# Stepwise mutation of a minibinder against a Simonsiella muelleri ABM domain-containing protein

Target, ABM domain-containing protein: MIGAVSDCSVPLENQAEFEKLMSDFIRYTRRQPGCIYYDFGRVAGNSTQYIVVQKWATEADLENYLADPEFRLKVMKIIKLAKDLLAVETFNLLI

Starting minibinder: NEELIEEAENKLKNYAAFMRFILGRSGNKPYEELYDQFLDAKDDILDDVRESGEVSEELMEEAEDRMEEVAEEILDEYEEIRKQ

Predicted complex (target, then binder):
């Protein structure tokens, strides 16, 4: 199993649109083959920072998801709204 | 304008983070070459911003639009390579 974690900051004026686009993106992502979970939240005590956590059954499932044209179409709209986007950390789940 | 240039760098860095997640995970040489092409284009766009003399929100939007166009072109090639 593959886990993934990422952070971003989103200016207050963009948060309403960001959360709307993320809601649609998460619904799309959760339907993808091998997606075990995809969760999105705002960091407690930090009004502009968000965390995404993901779990995928296999690396091939994750790679197929990343290659889907619909994935990139949705993410490109979301990137425009962020101030800082940190690199996605991926890892093998040991338990 | 140093502050606006730094802002442009951060915005384009966001696209590099996204492209690295797609292209940089596999160790696959054609994908690494596509990522390098993306980084070269990012450097060219930032150089144009630094050389403009008038850094504005309009110039930064144009730089981001150029970066997005490059990302789309490279991801089209990525998809063609994957289909082979």
């Amino acid at each position: 199993m593959i886990g993934a974690v990422s952070d971003c900051s989103v200016p207050l004026e963009n948060q309403a649109e960001f959360e709307k686009l993320m809601s649609d993106f998460i619904r799309y992502t959760r339907r993808q083959p091998g997606c075990i979970y995809y969760d999105f939240g705002r960091v407690a005590g930090n009004s502009t920072q968000y965390i995404v956590v993901q779990k995928w059954a296999t690396e091939a499932d994750l790679e197929n998801y990343l290659a889907d044209p619909e994935f990139r179409l949705k993410v490109m709209k979301i990137i425009k709204l962020a101030k800082d986007l940190l690199a996605v950390e991926t890892f093998n789940l040991l338990i | 304008n140093e502050e606006l240039i730094e802002e442009a760098e951060n915005k384009l860095k966001n696209y590099a983070a996204f492209m690295r997640f797609i292209l940089g995970r596999s160790g696959n040489k054609p994908y690494e070459e596509l990522y390098d092409q993306f980084l070269d284009a990012k450097d060219d766009i930032l150089d144009d911003v630094r050389e403009s003399g008038e850094v504005s929100e309009e110039l930064m939007e144009e730089a981001e639009d150029r970066m997005e166009e490059v990302a789309e072109e490279i991801l089209d090639e990525y998809e063609e390579i994957r289909k082979q």

All structures and binding outcomes below were computed, not measured in any assay.

## 1. K13A

Binder K13, in helix 1, had no persistent target contact. The predicted interaction with the target was unaffected, and K13A was not kept. Alanine also made no contact, and a salt bridge from binder E72 to target R72 disappeared without apparent cost.

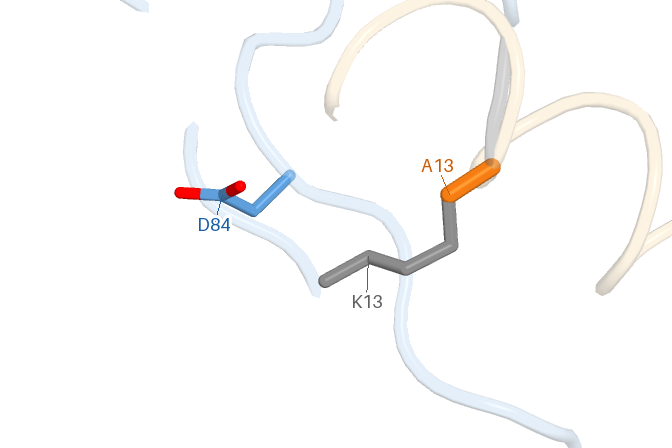
K13A near target D84, with the old side chain gray, the new one orange and target residues blue. The close-ups each come from a single predicted structure, whose polar contacts are dashed; only those that persist from model to model count as bonds in the text.

## 2. A17N

Binder A17, in helix 1, only grazed target L85, L86 and A87. Introducing A17N increased predicted affinity, and the variant became the parent sequence. Asparagine hydrogen-bonded to the L85 backbone and packed against L86 and A87, probably helping by supplying a polar partner that alanine's methyl group could not.

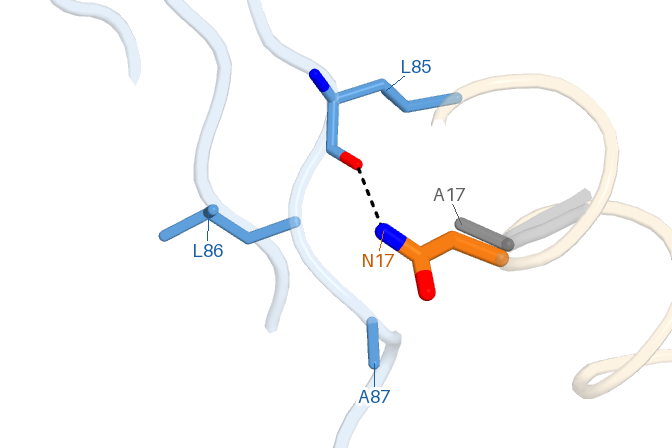
A17N with target L85, L86 and A87.

## 3. N14H

Binder N14, in helix 1, hydrogen-bonded to the backbone of target K83 and L85 and lay against D84 and L85. The variant was expected to bind far more weakly than the parent sequence and was discarded. Histidine still touched L85 but traded both bonds for one to the target I79 backbone, while binder Y15 lost target M76. The ring probably could not reproduce the amide's fit along the strand.

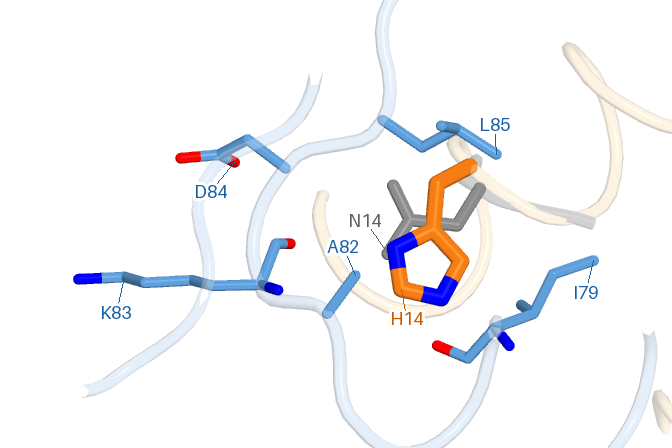
N14H with target I79 and A82 to L85.

## 4. F18R/E68K/L75N

Binder F18, in helix 1, rested on target F71, V75, M76 and I79. In helix 3, E68 contacted target M76 and formed a salt bridge with K80, while L75 lay against target R72. Predicted binding was much lower, and the mutations were dropped. No reliable binding arrangement emerged. A charge in the hydrophobic patch and repulsion from K80 were plausible causes, but neither was tested alone.

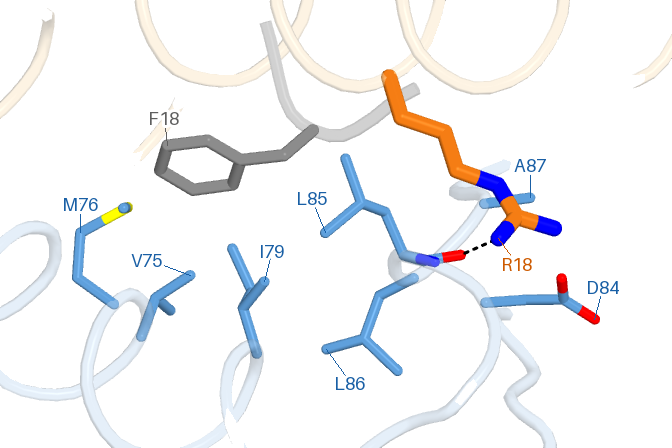
F18R with target V75, M76, I79 and D84 to A87.

## 5. E72L

Binder E72, in helix 3, made a salt bridge and a backbone hydrogen bond with target R72. The modelled interaction was essentially unaffected, so the parent sequence stood. Leucine packed against target R72 and M76, and this nonpolar contact may have offset the lost polar ones.

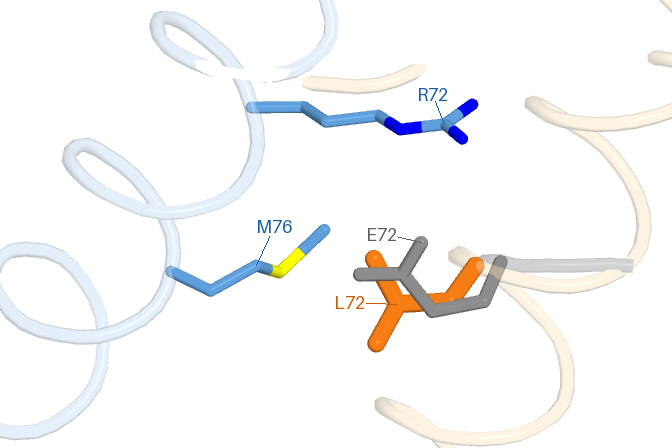
E72L with target R72 and M76.

## 6. D65E

Binder D65, in helix 3, formed a salt bridge with target K80. D65E left predicted affinity about the same and was not retained. The longer glutamate found no lasting contact, suggesting that this bridge contributed little.

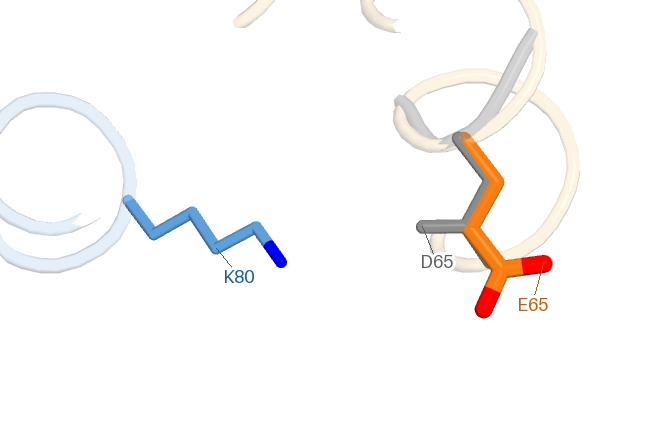
D65E with target K80.

## 7. R82E

Binder R82, near the end of helix 3, lay against target E63 and A67 and hydrogen-bonded to N64. The variant was expected to bind more weakly and was set aside. Glutamate kept only the A67 contact. It probably lacked arginine's reach, and it put a negative charge near the acidic E63.

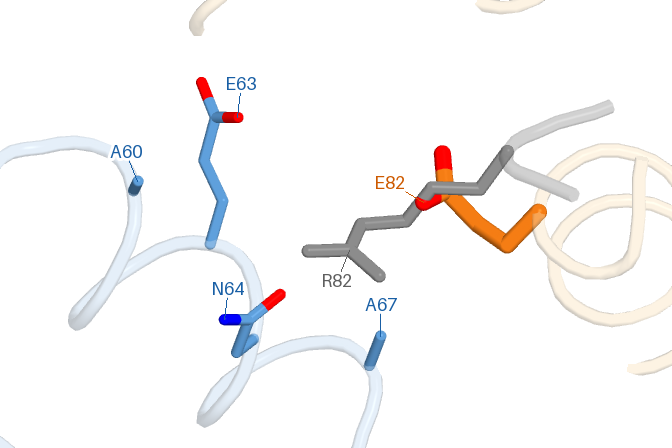
R82E with target A60, E63, N64 and A67.

## 8. D76N

Binder D76, in helix 3, formed a salt bridge with target R72. Computed binding held steady, and D76N was not adopted. Asparagine hydrogen-bonded to the same arginine, so a neutral polar partner seemed sufficient.

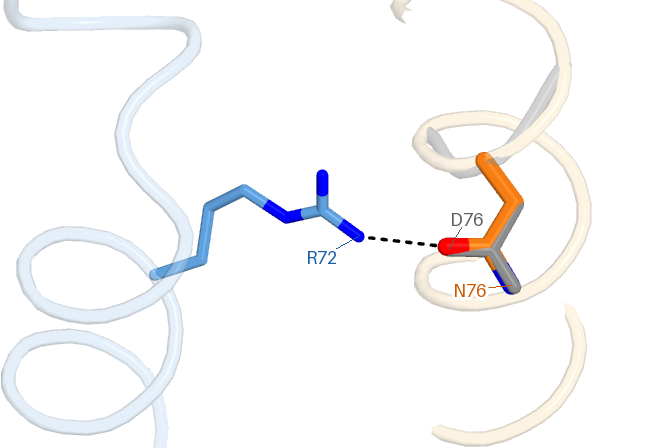
D76N with target R72.

## 9. N14E/Y15L/E72Q

Binder N14 bonded to the backbone of target K83 and L85, neighboring Y15 covered target M76 and I79, and E72 paired with target R72. The predicted interaction suffered severely, and the variant was rejected. It could not be placed on the target with confidence. Step 3 made the loss of N14 a likely contributor, although the three mutations were not separated.

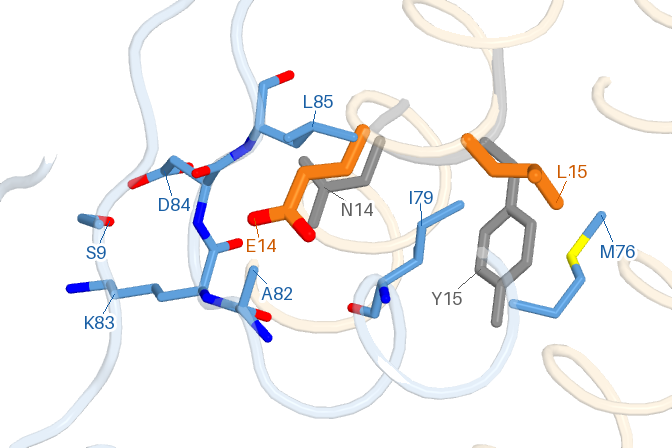
N14E and Y15L, overlaid on the parent sequence's pose, with target S9, M76, I79 and A82 to L85.

## 10. D65N/A71M/R82S

In binder helix 3, D65 paired with target K80, A71 brushed target M76, and R82 engaged target E63, N64 and A67. Introducing these mutations decreased predicted affinity, and none was kept.

Binder N65 made no stable contact, M71 packed on target M76, and S82 scarcely reached target A67. Binder Y15 and F18 lost M76, whereas E72 gained it while losing its salt bridge, and Y78 gained target L66. Methionine may have displaced the aromatic rings, and losing R82 may have hurt as in step 7, but neither effect was isolated.

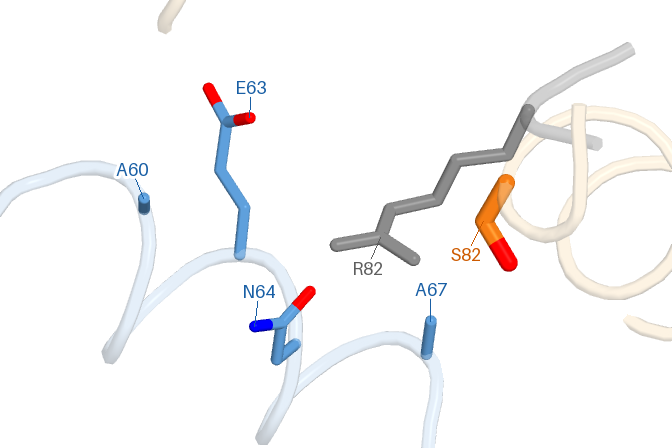
R82S with target A60, E63, N64 and A67.

## 11. I22V/E72L/E79A

Binder I22, in helix 1, touched target L66 and F71, while E72 and E79, in helix 3, both formed salt bridges with target R72. The variant was expected to bind more tightly and became the parent sequence.

Binder V22 retained only target L66, L72 packed on target R72 and M76, and A79 met target A67. Binder A71 and Y78 also settled against target M76 and L66, respectively. Closer nonpolar packing of helix 3 may explain the gain. E72L alone had been neutral, so the benefit presumably required at least one of the other mutations.

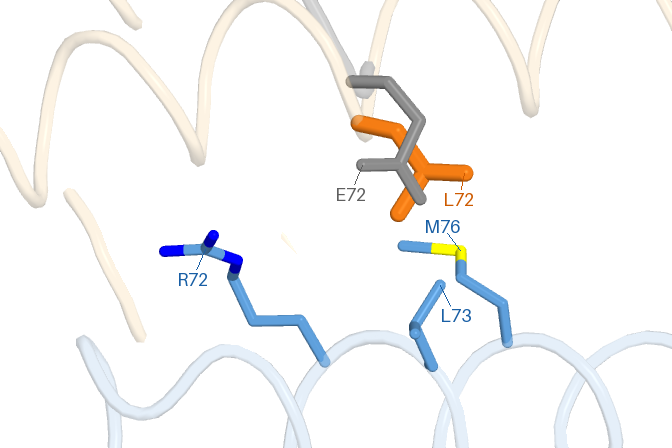
E72L with target R72, L73 and M76.

## 12. L75G

Binder L75, in helix 3, lay against target R72 and shared a backbone hydrogen bond with it. Predicted binding was higher, and L75G joined the parent sequence. Glycine kept the bond without the packing, and binder R25 gained a hydrogen bond to target T90. Removing bulk may have relieved crowding, but the contacts did not clearly explain the gain, and glycine usually destabilizes helices.

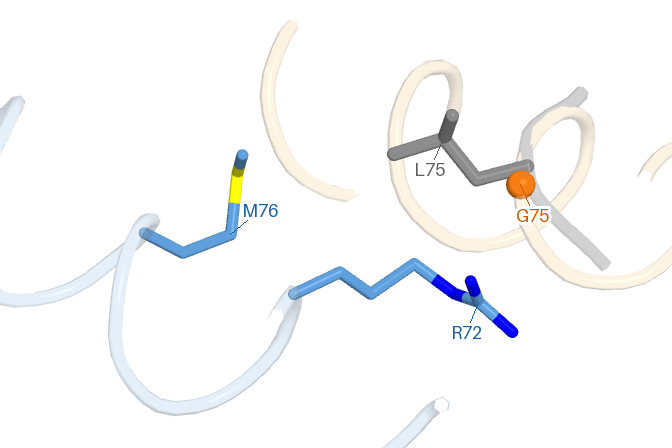
L75G with target R72 and M76.

## 13. S26K

Binder S26, in the loop after helix 1, had no lasting target contact. The modelled interaction was unaffected, and S26K was not carried forward. Lysine found no partner, and binder R25 lost its hydrogen bond and packing with target T90, suggesting that these mattered little.

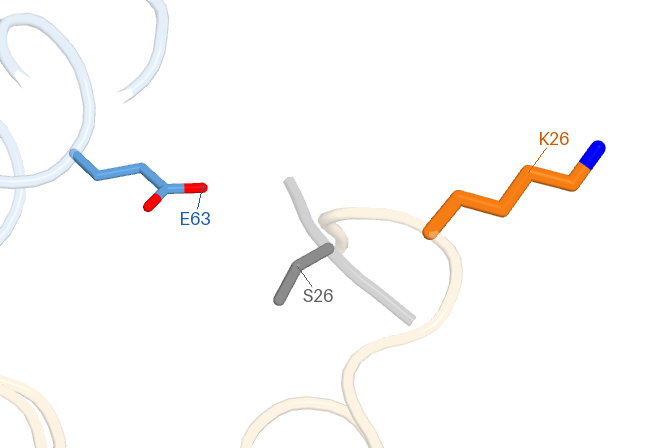
S26K near target E63.

## 14. K13R

Binder K13, in helix 1, still lacked a regular target contact. K13R left predicted affinity essentially unchanged and was not kept. Like alanine earlier, arginine engaged nothing, consistent with a position outside the interface.

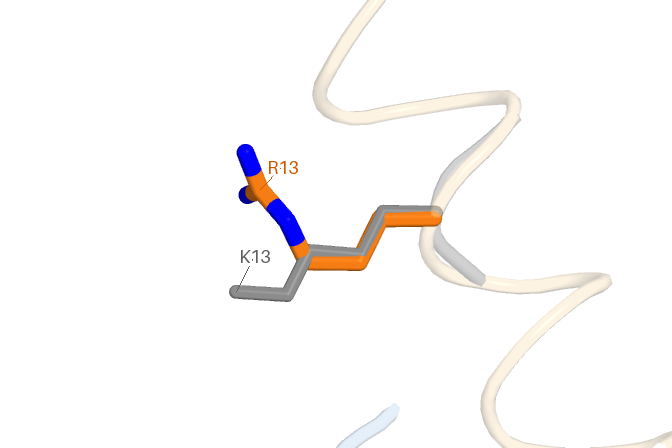
K13R, with no target residue near enough to be drawn.

## 15. N10L

Binder N10, in helix 1, did not consistently touch the target. The variant was expected to bind about as tightly as the parent sequence, which was retained. Leucine also stayed unengaged, so its hydrophobicity apparently went unused.

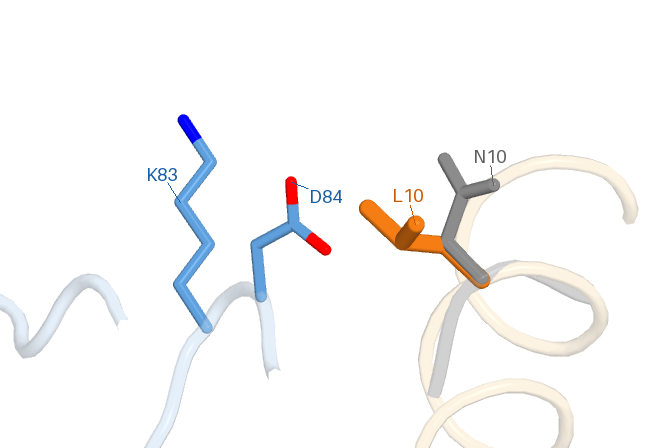
N10L near target K83 and D84.

## 16. A71V

Binder A71, in helix 3, packed against target M76. Computed binding was steady, and A71V was not adopted. Valine kept that contact, binder N14 gained target I79, and binder F18 exchanged I79 for target R72. These shifts appeared to balance out.

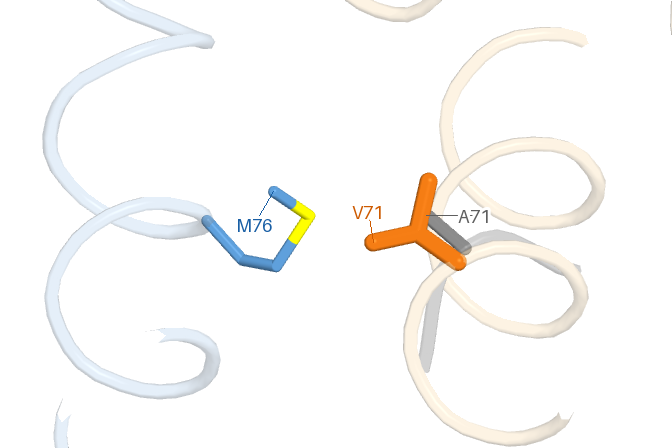
A71V with target M76.

## Final design and target preferences

The best design, A17N/I22V/E72L/L75G/E79A, had a confidently modelled interface and was predicted to bind far better than the starting minibinder.

Final sequence: NEELIEEAENKLKNYANFMRFVLGRSGNKPYEELYDQFLDAKDDILDDVRESGEVSEELMEEAEDRMEEVALEIGDEYAEIRKQ

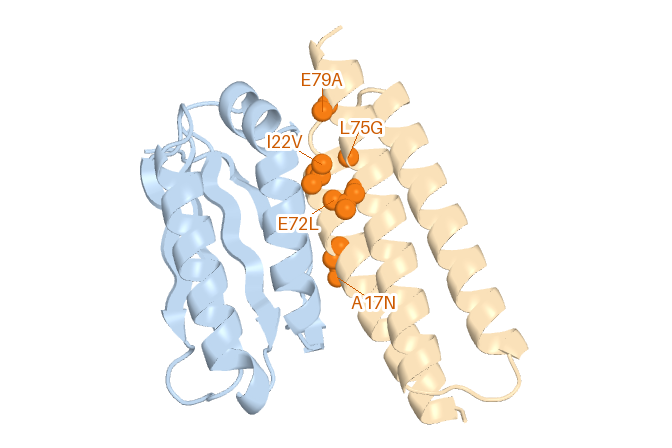
The final complex, with the target pale blue, the binder pale orange and side chains differing from the start as orange spheres.

The predictions favored asparagine at binder positions 14 and 17, bonding to the target backbone at K83 and L85. Binder Y15, F18 and F21 provided aromatic cover for the hydrophobic surface formed by target L66, F71, V75, M76, I79 and V88, although none was mutated alone.

Along binder helix 3, the predictions favored glycine at 75, arginine at 82 reaching target E63 and N64, and nonpolar L72 and A79 in combination with V22 in helix 1. Individual salt bridges from binder positions 65, 72 and 76 seemed dispensable, and the substitutions tried at 10, 13 and 26 offered nothing.

The predictions argued against histidine at binder position 14 and glutamate at 82. Less certainly, because the evidence came from combined mutations, they disfavored replacing F18 with a charged residue, placing lysine opposite target K80, or crowding target M76 with methionine at binder position 71.